Substitutions in a 67-residue minibinder against a bacterial TIR domain-containing protein

The target was a bacterial TIR domain-containing protein.

Target sequence: MKPRKGVFLSHSTKDRKFVLSLARTLKGHRIPYWYSATHIAIARQWHDEIGKALKRCDWFLVVLTPDAVKSDWVKRELLFALSDNRYNKRIIPLLLKNCNYSDISWTLPSFQFVDFRNDIEAGFCRLFRLWGIVFKPAPKNLRRKKQKKRGQSR

Starting binder sequence: LTEKEAALLSSANLLARMTREFRRKVRAVRESGYSGAEKERRIAHITRKFGEESGIVLDIFRRIANQ

The two are predicted to dock like this:
Amino acid sequence: MKPRKGVFLSHSTKDRKFVLSLARTLKGHRIPYWYSATHIAIARQWHDEIGKALKRCDWFLVVLTPDAVKSDWVKRELLFALSDNRYNKRIIPLLLKNCNYSDISWTLPSFQFVDFRNDIEAGFCRLFRLWGIVFKPAPKNLRRKKQKKRGQSR
Amino acid sequence: LTEKEAALLSSANLLARMTREFRRKVRAVRESGYSGAEKERRIAHITRKFGEESGIVLDIFRRIANQ
Repeated sequence: MKPRKGVFLSHSTKDRKFVLSLARTLKGHRIPYWYSATHIAIARQWHDEIGKALKRCDWFLVVLTPDAVKSDWVKRELLFALSDNRYNKRIIPLLLKNCNYSDISWTLPSFQFVDFRNDIEAGFCRLFRLWGIVFKPAPKNLRRKKQKKRGQSR
Repeated sequence: LTEKEAALLSSANLLARMTREFRRKVRAVRESGYSGAEKERRIAHITRKFGEESGIVLDIFRRIANQ
């Protein structure tokens, strides 16, 4: 079933490069996405902030890496989504790097995750197949030349 | 079910799943070939993790209940 409201991207800030690529890929397939880079450690307000963000979406992706498993914010986002009936069967773990992902939540090992570790395009293909969407890779780009020397001011 | 009641039930169901996983993990350690001391360390770690995660879910539950 294709995402309708949007896909929430839960991740560590240290995995931003992959998450930007994921967001570009979703945009290229006209899938709305939402991610929060907010690290609000205010205990009284974190429930409200996460709750508001999740209300805007109908799918939840968690990017699993060593940094993500150590992130209290990722853990809170995931547990909030797991506690939200709207996300029943709509939480997809994306395994980007080897990690002890049970450290985030012990319910994750019972999920069918999408493996991105050794083949990013295969990961996207499998993810989009879950939504019934044919994955279309971005067109090839010419490699940019490395600059070996800085130009002199003219 | 109201939106509030559905959210409360979802949190309760999560706690039930976490309890089942906790019991499964403890059993796996007990049935392992680890030494007694290693079993104790692993069970203590499992217990701390369960307490931390269930505490977060209980906080979510109480927040919903008190809105």

Every gain, loss and neutral result below, like every structure, was estimated by computation and not measured.

The first step, R63W in the binder's second helix, outperformed the starting design in silico by a wide margin. The arginine had rested against target H47 and formed a salt bridge with target D48. Tryptophan lay against both residues, replaced the salt bridge with a hydrogen bond and also reached target F80. The indole probably suited this spot because it offers a broad nonpolar face together with a hydrogen bond donor. This variant became the running best.

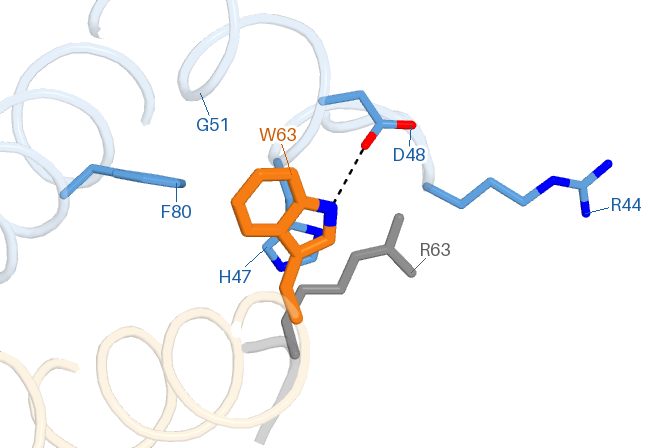
R63W, with the old side chain in gray, the new one in orange and target residues including H47, D48 and F80 in blue. Only one of the repeated predictions is pictured each time, with dashes for its possible hydrogen bonds; a bond that most other predictions lack is treated as absent in the text.

D59Q, one turn back along that helix, was predicted to be tolerated, with no real change. The aspartate had only grazed target W46 and H47, whereas glutamine settled against W46. The closer contact brought no evident benefit, and D59 was kept.

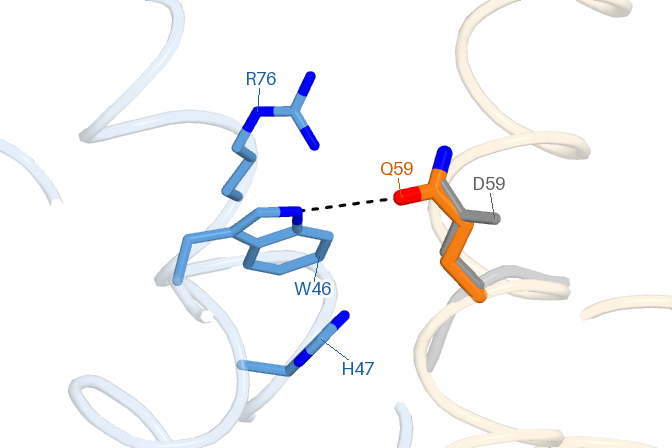
D59Q beside target W46, H47 and R76.

With W63H, predicted affinity was lower than for the running best. Histidine still hydrogen bonded to target D48, but it lacked the tryptophan's close fit against target H47, D48 and F80. Farther away, binder S10 lost its hydrogen bonds to the backbone of target S83 and N85. The smaller ring likely covered too little surface, though the losses at S10 may have contributed. W63 stayed.

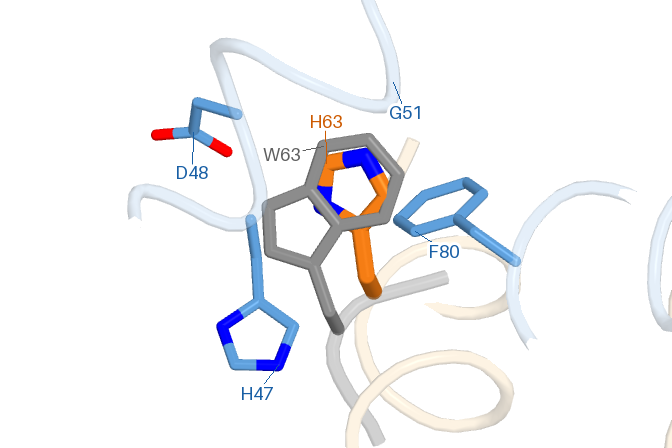
W63H with target H47, D48 and F80.

W63K was expected to give a much weaker binder. Lysine touched only target H47, giving up the contacts with target D48 and F80, including the hydrogen bond that histidine had preserved. A positive charge near D48 was apparently no substitute for the indole, and the substitution was dropped.

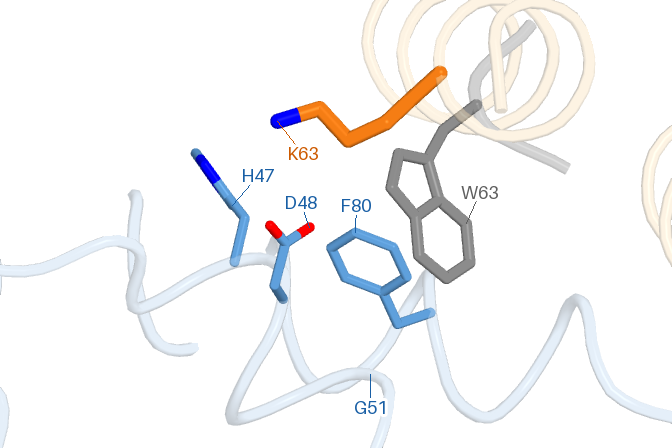
W63K near target H47, D48 and F80.

The next step, E3W near the start of the binder's first helix, left predicted affinity about the same. The glutamate had no consistent partner, while tryptophan leaned on target R86. Binder S10 came to rest against target S83 but lost its hydrogen bonds to the backbone of S83 and N85, and binder L14 lost touch with S83. These gains and losses may have cancelled. The running best was unchanged.

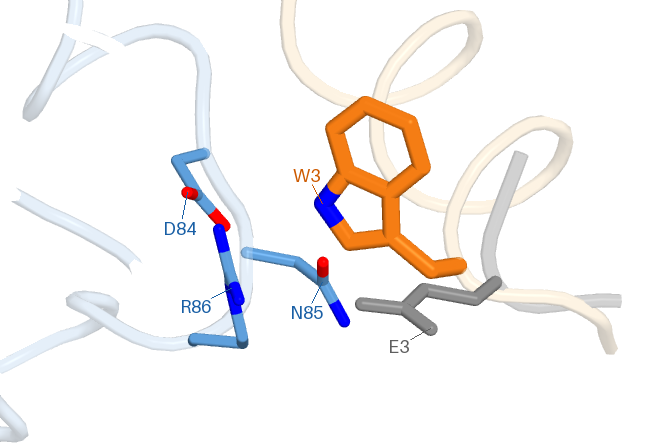
E3W alongside target D84, N85 and R86.

I60W, in the second helix, was predicted to be severely damaging. Isoleucine had sat among target W46, L79 and F80. Tryptophan kept W46 and F80, lost L79, reached target H47 and I50, and donated a hydrogen bond to the backbone of target R76. These added contacts did not explain the result. One possibility is that the large ring fitted awkwardly in a space suited to isoleucine. I60 was retained.

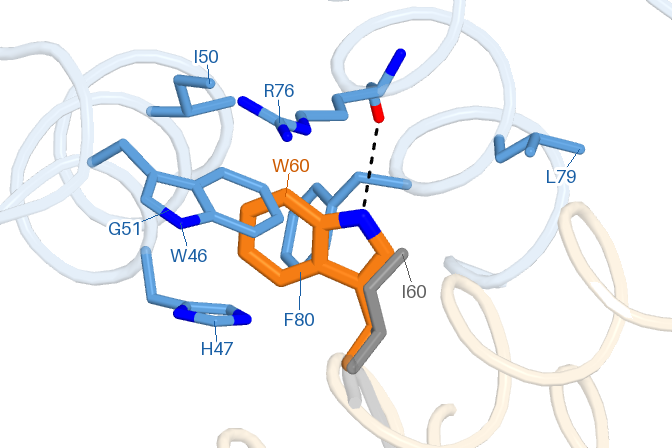
I60W among target W46, H47, I50, R76, L79 and F80.

L14Y, in the first helix, was predicted to be advantageous. Leucine had nestled against target L82, S83 and T107. Tyrosine preserved all of this and added hydrogen bonds to target S105 and T107, although binder I60 lost contact with target L79. The site lay where a target helix met a loop carrying hydroxyl groups, so a nonpolar ring with a polar tip plausibly served both surfaces. L14Y joined R63W in the running best.

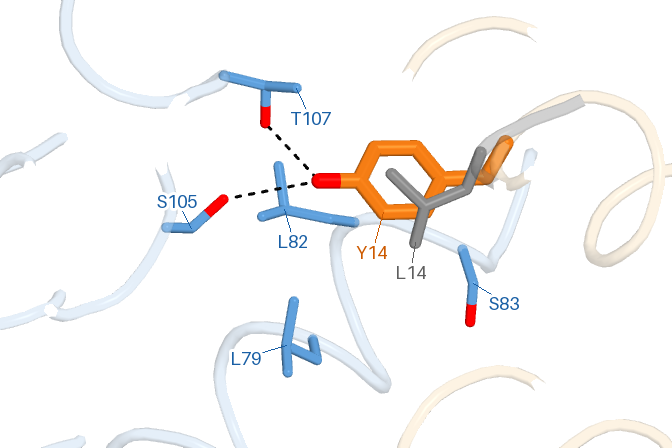
L14Y with target L82, S83, S105 and T107.

S10N, a turn earlier, badly underperformed the new running best in silico. Serine had lain against target N85 and hydrogen bonded to the backbone of target S83 and N85. Asparagine touched both residues and kept the bond to S83, but not the one to N85. Backbone groups have little freedom to adjust to a new partner, so the short hydroxyl probably had a geometry that the longer amide could not match. S10 stayed.

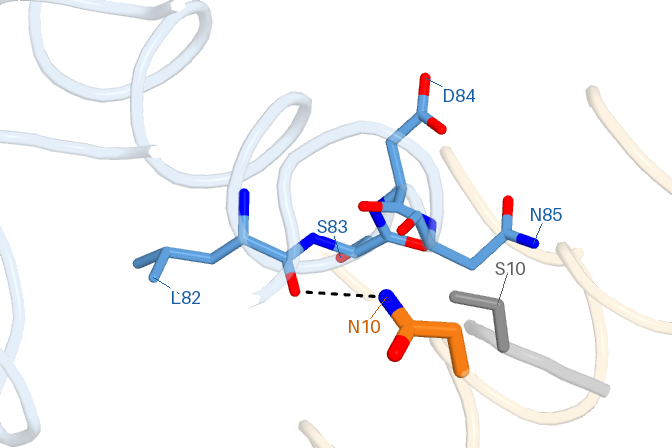
S10N next to target S83, D84 and N85.

Predicted affinity was lower with F50M, in the second helix. Both phenylalanine and methionine contacted target W106. Elsewhere the changes looked helpful: binder E53 gained contact with W106 and a hydrogen bond to its backbone, and binder E52 was no longer close to the like charge of target D72. The decline suggested that a flexible thioether was a poorer partner for the target's indole than a rigid aromatic ring. The substitution was not kept.

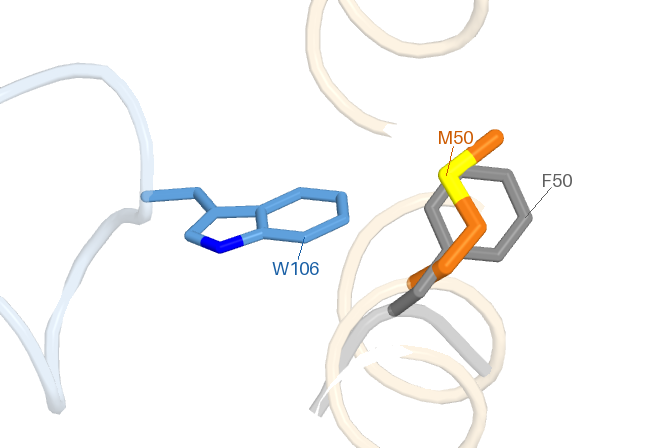
F50M against target W106.

The I60L variant was expected to be a far weaker binder. In the running best, isoleucine touched target W46 and F80, while leucine kept F80 and exchanged W46 for target H47. The two side chains have the same size and differ in where they branch. Taken with I60W, this pointed to a need for a particular shape, beyond hydrophobicity alone. Isoleucine remained.

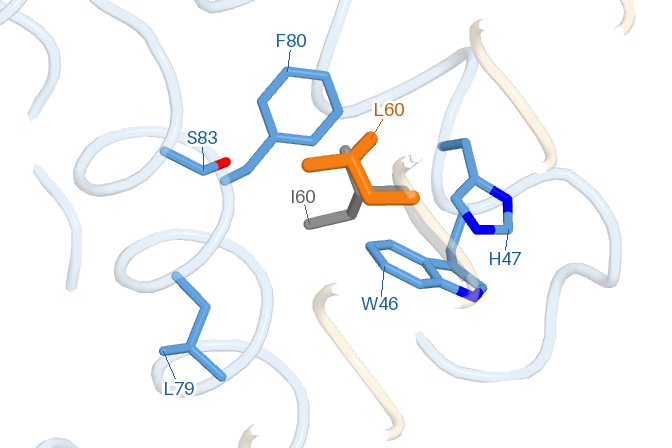
I60L with target W46, H47, L79 and F80.

F50L underperformed the running best in silico. Leucine still met target W106, as phenylalanine had, so the contacts alone gave no explanation. Since methionine had also fallen short, the likeliest reading was that W106 favored a broad aromatic neighbor. F50 was retained.

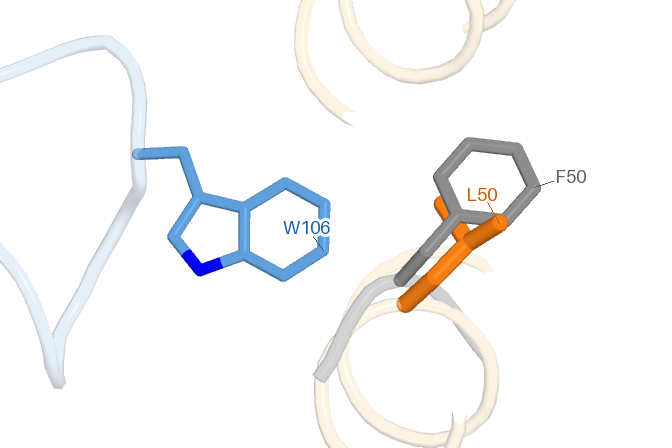
F50L beside target W106.

Q67S, at the binder's C-terminus, made no appreciable difference to predicted affinity. Glutamine had only brushed target D48, and serine made no lasting contact. This residue beyond the helix seemed to contribute little, and the running best kept Q67.

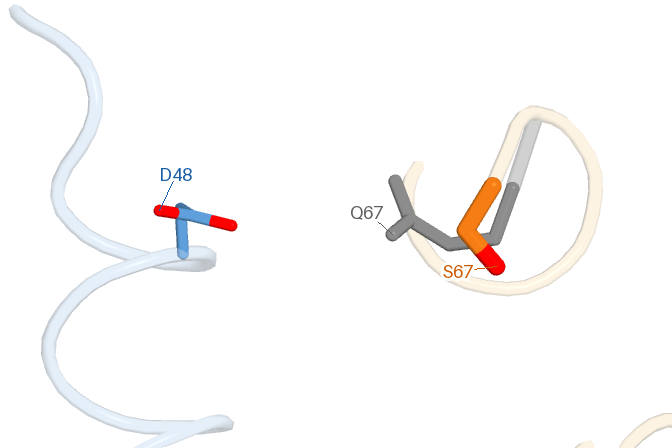
Q67S near target D48.

S11L, in the first helix, was predicted to be highly damaging. With serine, the binder's backbone at this position had hydrogen bonded to the backbone of target S83. With leucine, the binder could not be placed reliably on the target, so there were no new contacts to interpret. A branched, nonpolar side chain may have been a poor match for this polar spot. The substitution was discarded.

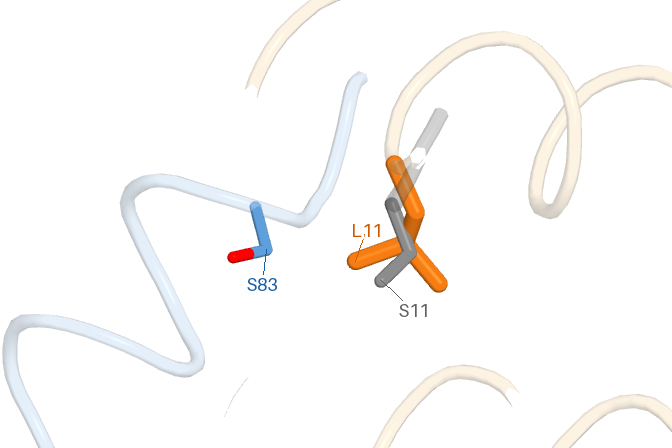
S11L with target S83.

E3Y gave a much lower predicted affinity. The glutamate had made only glancing contact with target K55, and the tyrosine variant yielded no trustworthy model of the complex. The contacts did not account for this, particularly as tryptophan had been tolerated here in an earlier background. E3 stayed.

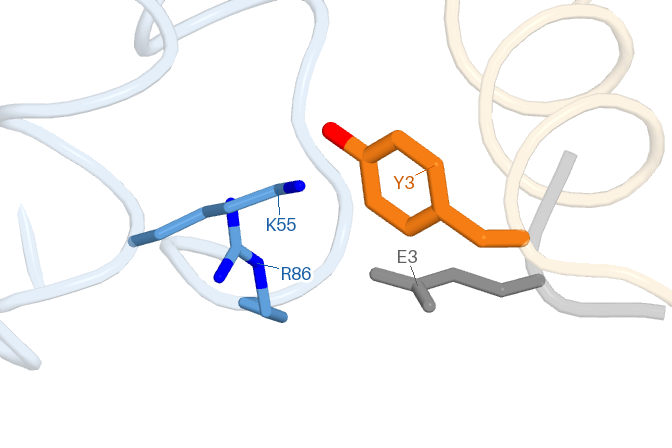
E3Y with target K55 and R86.

E53Q, in the second helix, outperformed the running best in silico. The glutamate had rested on target L79. Glutamine instead lay along target I104, S105 and W106 and hydrogen bonded to the backbone of target S102, D103 and W106. An amide can donate hydrogen bonds to backbone carbonyls, which a carboxylate cannot, and this probably explained the better fit.

The neighbors adjusted too. Binder Y14 picked up contact with target L79. Binder K49 was no longer near the positive charge of target K75, and it traded its packing and backbone hydrogen bond with target D103 for a salt bridge to that residue. E53Q was carried forward with L14Y and R63W.

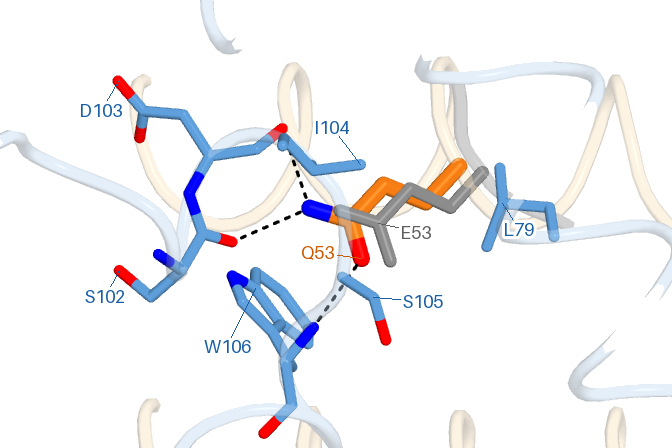
E53Q with target L79 and the stretch from S102 to W106.

V57W, one turn further on, was expected to make a much weaker binder. Valine had sat against target L79, whereas tryptophan lost that contact and merely skimmed target S83. Binder I60 regained L79, but binder Y14 lost its contact with S83 and its hydrogen bond to target T107, and binder Q53 parted from target I104. The bulky ring seemed to disturb the middle of the interface. V57 was kept.

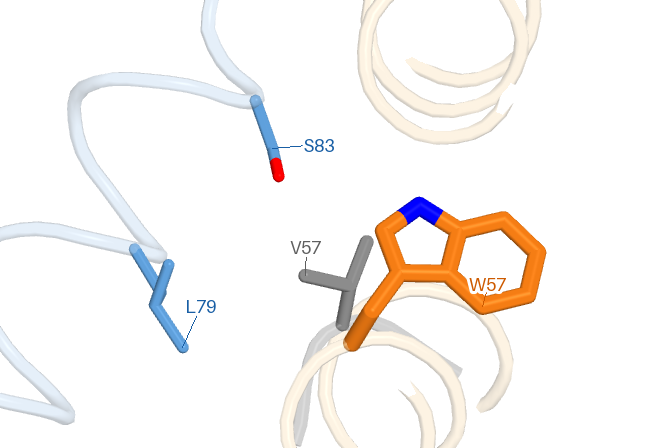
V57W near target L79 and S83.

S11L was tried again, now with Q53 present, and it once more underperformed heavily in silico. The serine version had its backbone hydrogen bond to target S83, while the leucine version gave no dependable binding arrangement. The same result in both backgrounds suggested that the trouble lay with leucine at this position. The running best did not change.

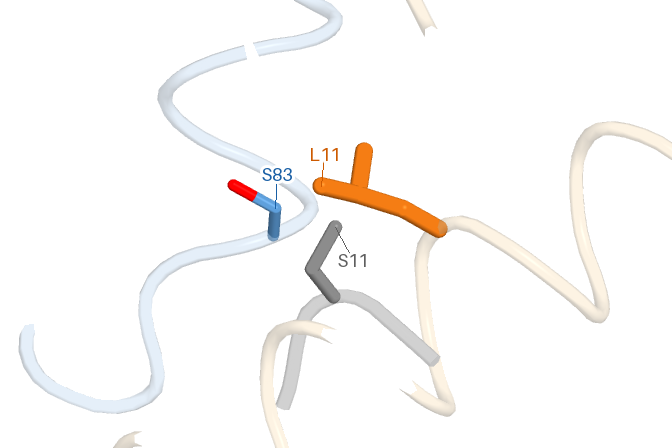
S11L in the Q53 background, with target S83.

With S11R, predicted affinity was higher. Where serine had offered only a backbone hydrogen bond to target S83, arginine bonded to the backbone of target F80 and S83 and to the S83 side chain. It also lay along S83 and target D84 and formed a salt bridge with D84. Binder S10 gained a hydrogen bond to the side chain of target N85, while binder I56 lost contact with target K75 and R76, and binder W63 with F80. Arginine is larger than leucine, so size alone was unlikely to have been leucine's problem. The site more probably wanted a flexible side chain able to pair with its oxygen atoms and negative charge. S11R was kept.

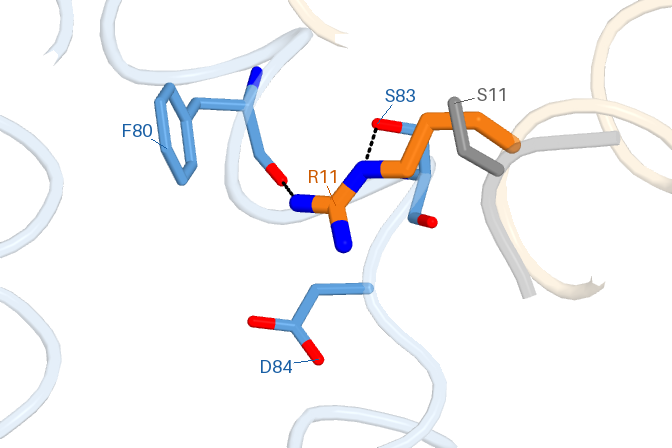
S11R with target F80, S83 and D84.

The best design overall combined S11R, L14Y, E53Q and R63W. It far outperformed the starting design in silico, and its interface was predicted with confidence.

Final binder sequence: LTEKEAALLSRANYLARMTREFRRKVRAVRESGYSGAEKERRIAHITRKFGEQSGIVLDIFRWIANQ

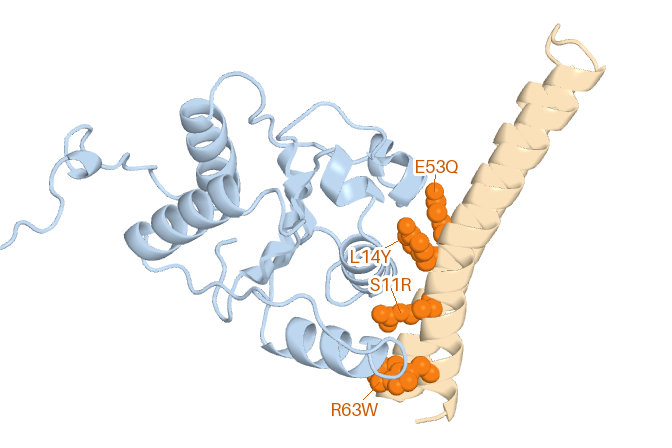
The whole final complex, with the target in pale blue, the binder in pale orange and the side chains that differ from the start as orange spheres.

For this target, the predictions favored a closely fitted hydrophobic center supported by well-placed hydrogen bonds. On the binder's first helix, they preferred a small hydroxyl at position 10 for target S83 and N85, a long positive donor at 11 for target S83 and D84, and tyrosine at 14 to span from target L79 and L82 to S105 and T107. On the second helix, they preferred a neutral amide at 53 for the target backbone between S102 and W106, and a large aromatic donor at 63 for target H47 and D48.

Among the nonpolar contacts, the predictions favored an aromatic ring at binder position 50 against target W106, a compact valine at 57 against target L79, and isoleucine at 60 against target W46 and F80. Binder E21, F22, K25, I46 and K49 also surrounded W106 in the model, though they were never varied.

The predictions argued against extra bulk at binder positions 57 and 60, altered branching at 60, asparagine at 10, leucine at 11, methionine or leucine at 50, and histidine or lysine at 63. The substitutions tried at the peripheral positions 3, 59 and 67 offered no predicted gain, and tyrosine at 3 was strongly disfavored.